# Reshaping a minibinder for Arabidopsis FAD synthetase 1

The target is chloroplastic FAD synthetase 1 (RIBF1) from Arabidopsis thaliana.

Target sequence: AEGLSPVAGGIVALGKFDALHIGHRELAIQAARIGTPYLLSFVGLAEVLGWKPRAPIVAKCDRKRVLSSWASYCGNIAPVEFEIEFASVRHLNPQQFVEKLSRELRVCGVVAGENYRFGYRASGDASELVRLCKDFGISAYIINSVMDKNQVSVNTEEEDSKSKERGQVSSTRVRHALAAGDVRYVTELLGRPHRVISRTRTQDLTSKRGRISLQTSSLLNLPPGNGVYKACSLIVGDKHPISCKVIVDTSNLYIETEEERFHNSDESQEFQLLGIEFG

Starting binder sequence: SPELWDLVQEYMELAEELRKLAKETGDELLKQAAEKISEAIDLLTRAYEIDGGDWELLDLVFEAMQLLDEAKRLIEQAVKT

Backbone model:
């Protein structure tokens, strides 16, 4: 009636979309096959717990770029992320949450993975989501987990339980691959090169020797583990990516390039966003 | 400023101290307290590592806190006896 919900009439993917990996992309693809695709994300869990939040896998300012890149998979409509404060829904039981989706948000359907849990005390599962959605006139589609083709073993040995767990694409697997410095594997899990965003002082972009030195504290998202990464790209504003080598250590990140053309920043702003792609 | 991992390490140390004291004194309440703390550590470790949604993580933390409250009560009982 009011039509005020940004997701009204849409198909929302439900889950935890921290990595925006290929499993998350599959949920968006399936939503797009049915209608207008959205991702429904909760924010503020760390505040509810009273804890410091974990470093994100995808920088918040970079999420729209990633979702826009999915447009070609989604019928040329990039999925849109809609955020809800977790504190506002943490007490809802499964029926109350589905009622919110139907009556308040006015969604037409939902897409969720087979292991999805929701509602107070995580008491709702995927089969209950389907049943409740039917009761409230919402379509519900359960999607099988996406497997990592390169890590899914055709091994006939008794390591099958570890191989099956290693074969599932997951945010935990992305975090472990990043920590190991395995940026090629991270690219496979994400379906894109990992991009780290730095909020960099403009004066630090002016390097006379083609080397930029950044503190890891300036990074807005999770870098790969300590190491040397030779096939990287530096992105400054709308300019062409610049080939570079990146050295990551505990306190610093060093960017080396053969060209020195990037060292002339014309902006009067004190800070700029710098993108670093690994692989 | 407590991150989840820092809390897990603090509780691991407490559980070790309680096990040592339980062995030295033969106190069954302290042994039970250490066991509950160890179970809470397992839940908090899963909360740190799980790919579950916000609801699942909150539930694991809630269960861990309940176990820690039970351990506290057991320790208090052991001190009184």
């Amino acid at each position: 009636a009011e039509g005020l919900s940004p997701v009204a009439g849409g198909i929302v993917a439900l889950g935890k979309f921290d990595a925006l990996h290929i499993g998350h992309r599959e949920l968006a693809i399936q939503a797009a096959r049915i209608g207008t695709p959205y991702l429904l994300s909760f924010v503020g869990l760390a505040e509810v717990l009273g804890w410091k939040p974990r470093a994100p896998i995808v920088a918040k300012c970079d999420r729209k770029r990633v979702l826009s890149s999915w447009a070609s998979y989604c019928g040329n409509i990039a999925p849109v992320e809609f955020e809800i404060e977790f504190a506002s829904v943490r007490h809802l039981n499964p029926q109350q949450f589905v009622e919110k989706l139907s009556r308040e948000l006015r969604v037409c359907g939902v897409v969720a993975g087979e292991n999805y849990r929701f509602g107070y005390r995580a008491s709702g599962d995927a089969s209950e989501l389907v049943r409740l959605c039917k009761d409230f006139g919402i379509s519900a589609y359960i999607i099988n987990s996406v497997m990592d083709k390169n890590q899914v073993s055709v091994n006939t040995e008794e390591e099958d339980s570890k191989s099956k767990e290693r074969g599932q694409v997951s945010s935990t697997r992305v975090r472990h691959a990043l920590a190991a410095g395995d940026v090629r594997y991270v690219t496979e899990l994400l379906g894109r090169p990992h991009r780290v965003i730095s909020r960099t002082r403009t004066q630090d972009l002016t390097s006379k020797r083609g080397r930029i030195s950044l503190q890891t504290s300036s990074l807005l998202n999770l870098p790969p583990g300590n190491g040397v990464y030779k096939a990287c790209s530096l992105i400054v504003g709308d300019k062409h990516p610049i080939s570079c080598k990146v050295i990551v250590d505990t306190s610093n990140l060093y960017i080396e390039t053969e060209e020195e053309r990037f060292h002339n920043s014309d902006e009067s702003q004190e800070f700029q966003l710098l993108g670093i792609e690994f692989g | 400023s407590p991150e989840l991992w820092d809390l897990v390490q603090e509780y691991m140390e407490l559980a070790e101290e309680l096990r040592k004291l339980a062995k030295e004194t033969g106190d069954e309440l302290l042994k039970q307290a250490a066991e509950k703390i160890s179970e809470a550590i397992d839940l908090l470790t899963r909360a740190y590592e799980i790919d579950g949604g916000d609801w699942e993580l909150l539930d694991l933390v809630f269960e861990a806190m309940q176990l820690l409250d039970e351990a506290k009560r057991l320790i208090e009982q052991a001190v009184k006896t």

Every structure here is computed, and every verdict on binding is a prediction drawn from the modelled interface rather than a measurement.

## Trial 1: W5R/L58M/F62Y

In the starting binder, Trp5 on helix 1 has no lasting contact with the target. On helix 3, Leu58 rests against target Phe86 and Arg90, and Phe62 lies against target Arg121. What happens when they become arginine, methionine and tyrosine, respectively?

Predicted affinity is about the same, so the starting design stays. Met58 keeps target Phe86 and trades Arg90 for Val48 and Leu49, while neither Arg5 nor Tyr62 finds a regular partner. The new hydrophobic contacts may simply balance those lost.

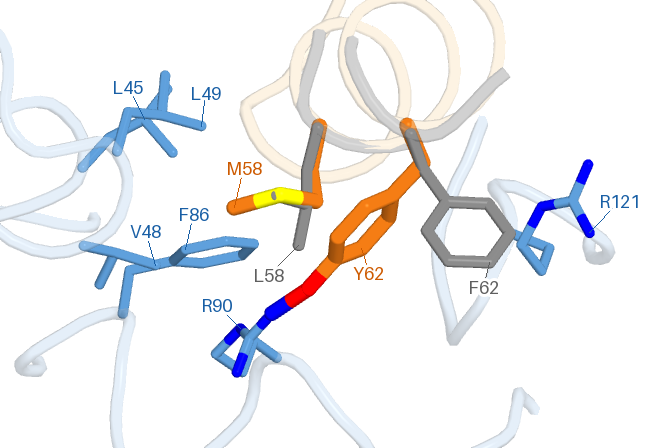
L58M and F62Y near target Val48, Leu49, Phe86, Arg90 and Arg121, with old side chains in gray, new ones in orange and target residues in blue. Only one of the repeated predictions is pictured each time, with dashes for its possible hydrogen bonds; the text counts only contacts that most of the models share.

## Trial 2: W5R/D51E

Binder Asp51, in the loop before helix 3, nestles against target Ser170, Ser171 and Thr172, hydrogen bonding to side chains and backbone there. How does the longer glutamate fare, together with arginine in place of the binder's noncontacting Trp5?

The pair leaves predicted binding essentially unchanged and is not kept. Glu51 still touches target Ser170 and bonds to the Ser171 backbone, but it loses Thr172 and approaches the like-charged target Asp18. These changes look unfavorable, so the original hydrogen bonds may contribute less than they appear to.

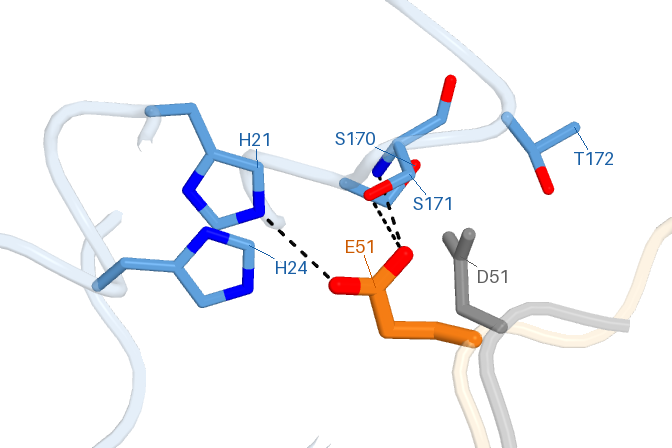
D51E beside target Ser170, Ser171, Thr172, His21 and His24.

## Trial 3: W5R/M65E

Neither Trp5 nor Met65, on the binder's helix 3, consistently touches the target. Does making the first positive and the second negative matter?

There is little change in predicted affinity, and the starting design remains the best so far. Arg5 and Glu65 also stay clear of the target, which probably explains why their charges make no difference.

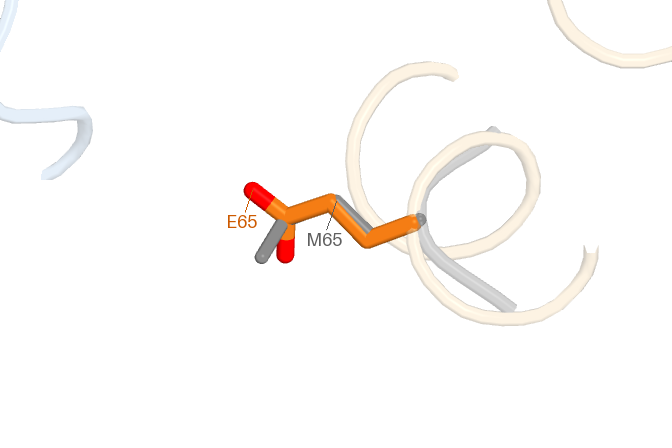
M65E, with no target residue close enough to be drawn.

## Trial 4: W5R/G53S

Binder Gly53, in the same loop as Asp51, only grazes target Lys16. What follows when it becomes serine and the noncontacting Trp5 again becomes arginine?

This combination is predicted to boost binding slightly, and both swaps are carried forward. Ser53 hydrogen bonds to the backbone of target Arg117, although binder Asp54 loses touch with target Phe42. Arg5 still contacts nothing, so the new loop bond is the likelier cause, though the serine is not tested alone.

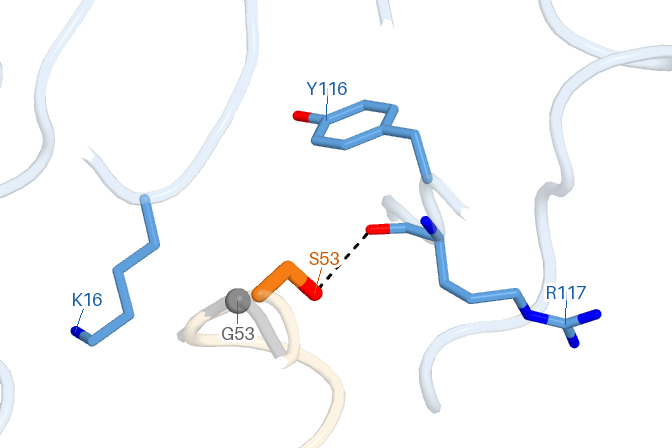
G53S near target Lys16, Tyr116 and Arg117.

## Trial 5: S53G/V61I

In the best design so far, Ser53 bonds to the target's Arg117 backbone, and Val61 on helix 3 sits against target Leu49 and Trp51. What is the effect of restoring glycine while enlarging the valine to isoleucine?

Predicted affinity is slightly lower, and the swaps are dropped. Ile61 reaches the same partners as valine, while Gly53 merely brushes target Lys16. Losing the loop bond plausibly accounts for the dip, despite a new bond from binder Ser1 to the backbone of target Gly50.

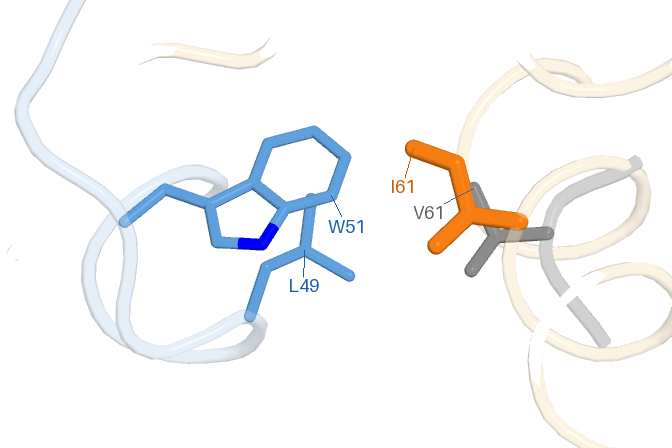
V61I beside target Leu49 and Trp51.

## Trial 6: R5E/S53G

Binder Arg5 has no regular target partner, whereas Ser53 holds the backbone of target Arg117. What if the return to glycine comes with a charge reversal at position 5?

These swaps are predicted to diminish binding slightly, so Arg5 and Ser53 stay. Glu5 makes no lasting contact, and Gly53 only skims target Lys16 and Arg117. Binder Asp51 also loses its hydrogen bonds to target Ser170 and Thr172. Glycine is common to this dip and the previous one, which suggests that a side chain at position 53 is useful.

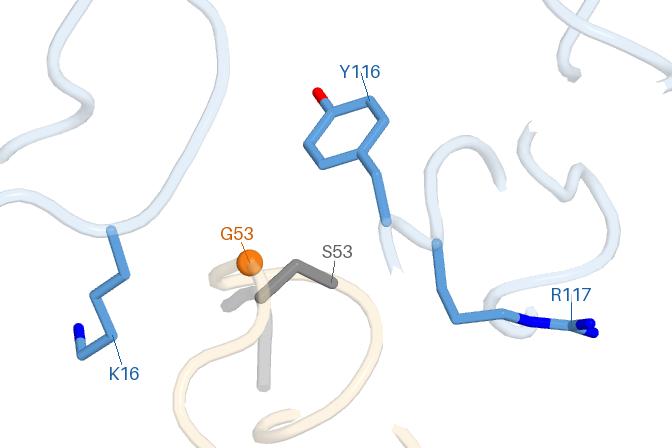
S53G near target Lys16, Tyr116 and Arg117.

## Trial 7: V61A/F62M

Binder Val61 touches target Leu49 and Trp51, and its neighbor Phe62 leans on target Arg121. How does the design respond to a small alanine and a flexible methionine in their places?

Predicted binding holds level, and neither swap is adopted. Ala61 keeps both partners, but Met62 has none. Elsewhere, binder Glu3 gains a salt bridge to target Lys52, binder Tyr48 gains a hydrogen bond to target Arg54, and binder Glu49 replaces Asp51 in packing against target Thr172. These gains may offset the loss of the ring.

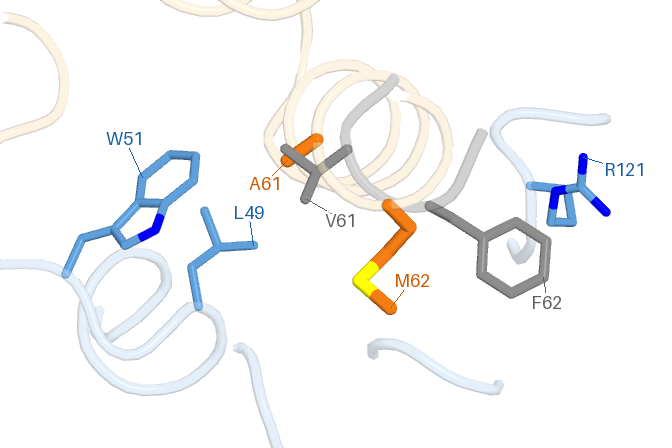
V61A and F62M with target Leu49, Trp51 and Arg121.

## Trial 8: S53G/L58F/F62E

Binder Ser53 bonds to target Arg117, Leu58 now meets target Val48, Phe86 and Arg90, and Phe62 touches target Arg121. What comes of swapping in glycine, phenylalanine and glutamate, respectively?

Predicted affinity hardly moves, so the best design so far stands. Phe58 adds target Leu49 and Tyr120 to leucine's partners, and Glu62 hydrogen bonds to that same tyrosine. In the binder's loop, Gly53 gives up the bond to target Arg117, and Asp51 loses its bond to target Ser170. Gains on helix 3 may be compensating for losses in the loop.

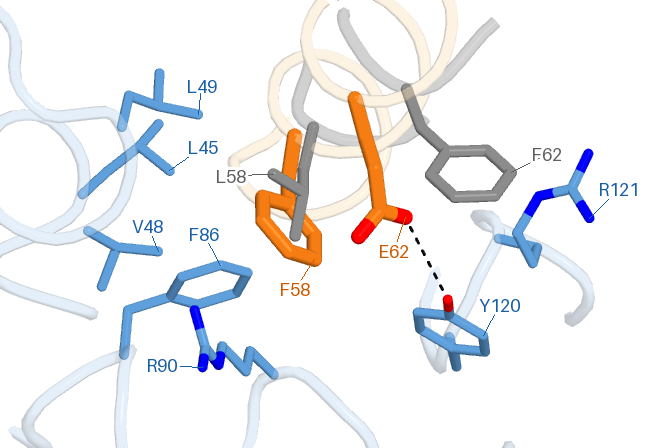
L58F and F62E among target Val48, Leu49, Phe86, Arg90, Tyr120 and Arg121.

## Trial 9: E3S/D6E/V61A

Near the binder's N-terminus, Glu3 just reaches target Lys52, and Asp6 on helix 1 has no stable contact. Binder Val61 lies against target Leu49 and Trp51. What do serine, glutamate and alanine do at these respective positions?

Together they are predicted to boost binding, and all three are carried forward. Ser3 settles against target Lys52, Glu6 stays off the target, and Ala61 touches only target Trp51. Binder Asp54 regains target Phe42. Smaller side chains may let the binder fit more closely around target Trp51 and Lys52, but no single swap can take the credit, and V61A brings no gain when paired with F62M in trial 7.

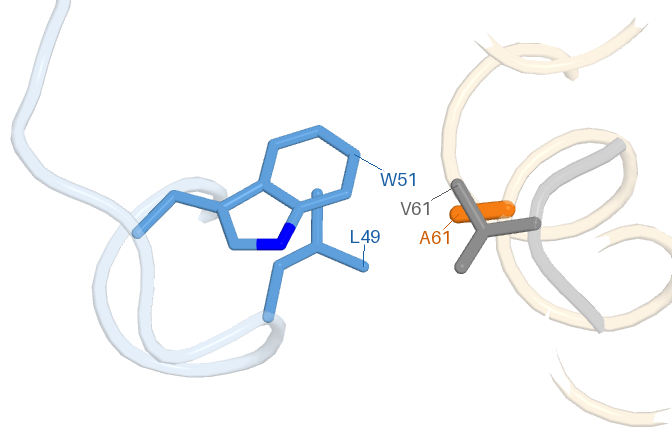
V61A next to target Leu49 and Trp51.

## Trial 10: S53T/L57I

Binder Ser53 bonds to the backbone of target Arg117, and Leu57 on helix 3 contacts target Leu45. Does it matter if both become their beta-branched relatives, threonine and isoleucine?

Predicted affinity is higher, making this the best design so far. Thr53 preserves the backbone bond and adds contact with target Tyr116, while Ile57 reaches target Lys16 as well as Leu45. Branching close to the backbone probably fills the space more snugly, though the two contributions cannot be separated. The gain comes even as binder Asp51 loses its bonds to target Ser170 and Thr172, again suggesting that those are dispensable.

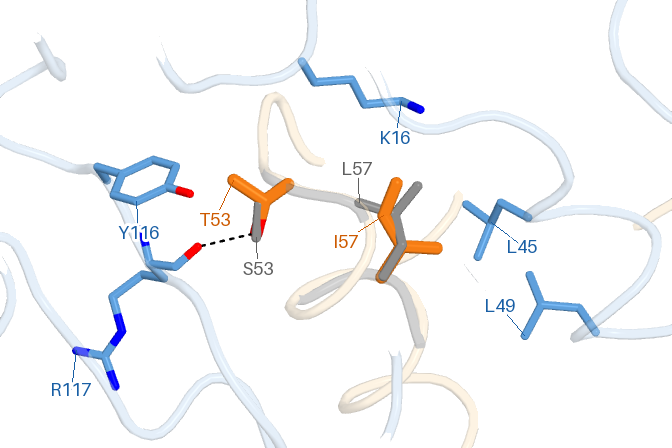
S53T and L57I with target Lys16, Leu45, Leu49, Tyr116 and Arg117.

## Trial 11: Q32R/A61V/F62M

Gln32 on the binder's helix 2 has no steady partner, Ala61 touches target Trp51, and Phe62 touches target Arg121. Where do arginine, valine and methionine leave the design?

It stays roughly where it is in predicted affinity, and the swaps are set aside. Arg32 makes no contact, Val61 recovers target Leu49, and Met62 turns to target Tyr120. Several contacts appear elsewhere, while binder Asp54 loses target Phe42. Restoring valine has no evident cost here, so alanine alone seems unlikely to explain trial 9.

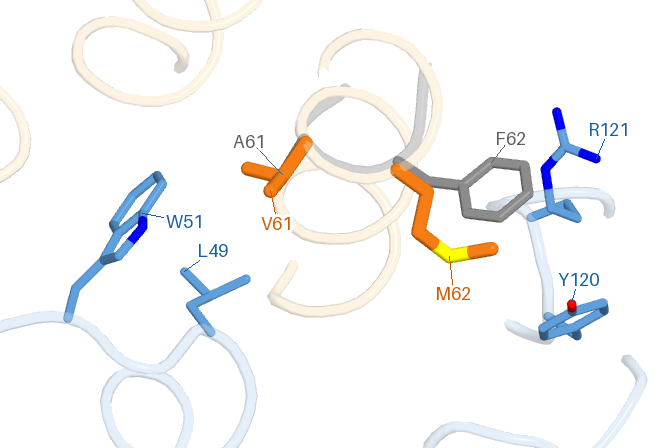
A61V and F62M near target Leu49, Trp51, Tyr120 and Arg121.

## Trial 12: L58V

Binder Leu58 lies among target Val48, Phe86 and Arg90. What does shortening it to valine do?

The swap is about neutral for predicted binding, and leucine stays. Val58 touches target Leu49 and Phe86, and binder Trp55 gains hydrogen bonds to the backbone of target Val89 and Arg90. Binder Ser1 and Asp54 lose contact with target Trp51 and Phe42, respectively. This patch seems to accept hydrophobic side chains of several sizes, and every one tried reaches target Phe86.

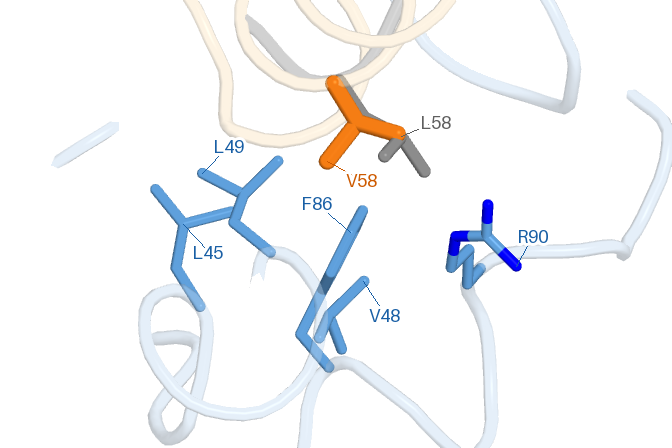
L58V among target Leu45, Val48, Leu49, Phe86 and Arg90.

## Trial 13: Q66E

Binder Gln66, farther along helix 3, has no lasting target contact. Does a negatively charged side chain of similar shape change anything?

Predicted affinity is much the same, so glutamine is retained. Glu66 is probably too remote to matter, as it also misses the target. Added contacts from binder Asp54 to target Lys16 and from binder Leu58 to target Leu49 bring no clear benefit.

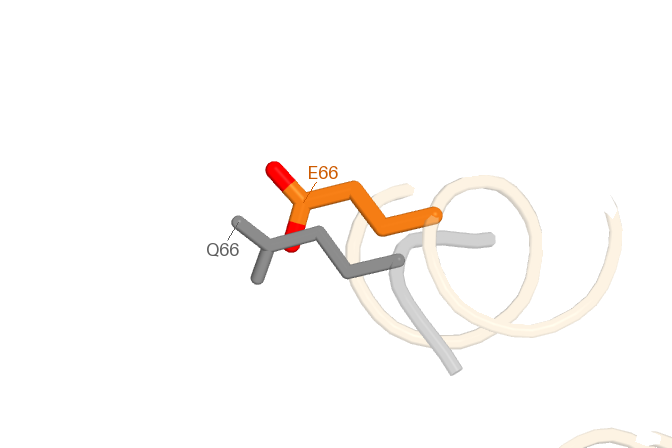
Q66E, with no target residue near enough to appear.

## Trial 14: F62M

Binder Phe62 rests its ring against target Arg121. What happens when methionine replaces it with no accompanying swap?

No appreciable shift in binding is predicted, and phenylalanine stays. Met62 contacts target Tyr120 instead, as does binder Trp55. The ring's contact with the arginine therefore appears replaceable.

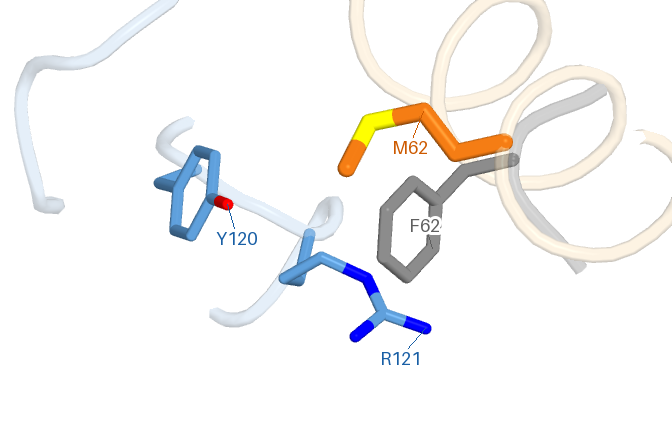
F62M beside target Tyr120 and Arg121.

## The resulting design and what the target wants

The best design overall comes from trial 10 and differs from the start by E3S/W5R/D6E/G53T/L57I/V61A. Its predicted affinity is far higher than the starting design's, although confidence in the modelled interface is only moderate.

Final binder sequence: SPSLRELVQEYMELAEELRKLAKETGDELLKQAAEKISEAIDLLTRAYEIDGTDWEILDLAFEAMQLLDEAKRLIEQAVKT

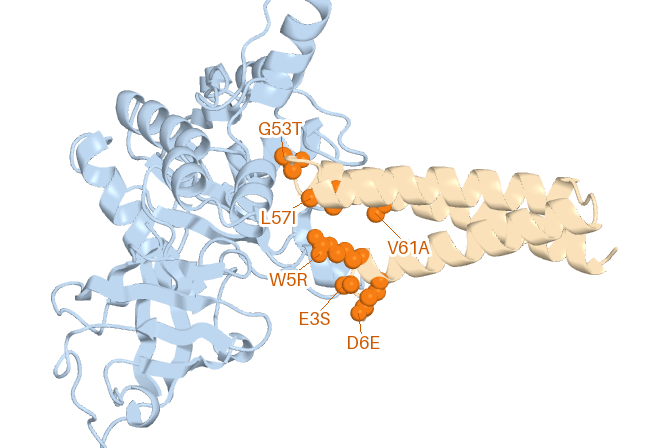
The whole final complex, with the target in pale blue, the binder in pale orange and side chains that differ from the start as orange spheres.

The predictions favor an interface built on the binder's helix 3 and the loop before it. Binder Trp55 places a large aromatic ring among target Phe42, Phe86, Val89, Phe97 and Phe118. Nearby, the binder's acidic Asp54 and Asp59 form salt bridges with target Lys16 and Arg121. At the edges, binder Leu4, Leu7 and Leu44 gather around target Trp51, while binder Tyr48 bonds to target Arg54 and binder Glu49 to target Thr172 and His176. None of these positions is varied, so their importance is inferred from contacts alone.

Among the binder positions tested, the predictions favor a small hydroxyl-bearing residue at 53 that can bond to the target's Arg117 backbone, ideally threonine paired with isoleucine at 57. They also favor Ser3, Glu6 and Ala61 as a set, which puts small side chains beside target Lys52 and Trp51. Position 58 accepts a range of hydrophobic residues, 51 tolerates either acidic residue, and 62 does not need an aromatic ring.

The main thing to avoid is glycine at binder position 53, which is present in both trials with slightly lower predicted affinity. Adding charge at noncontacting positions such as 32, 65 and 66 shows no predicted benefit.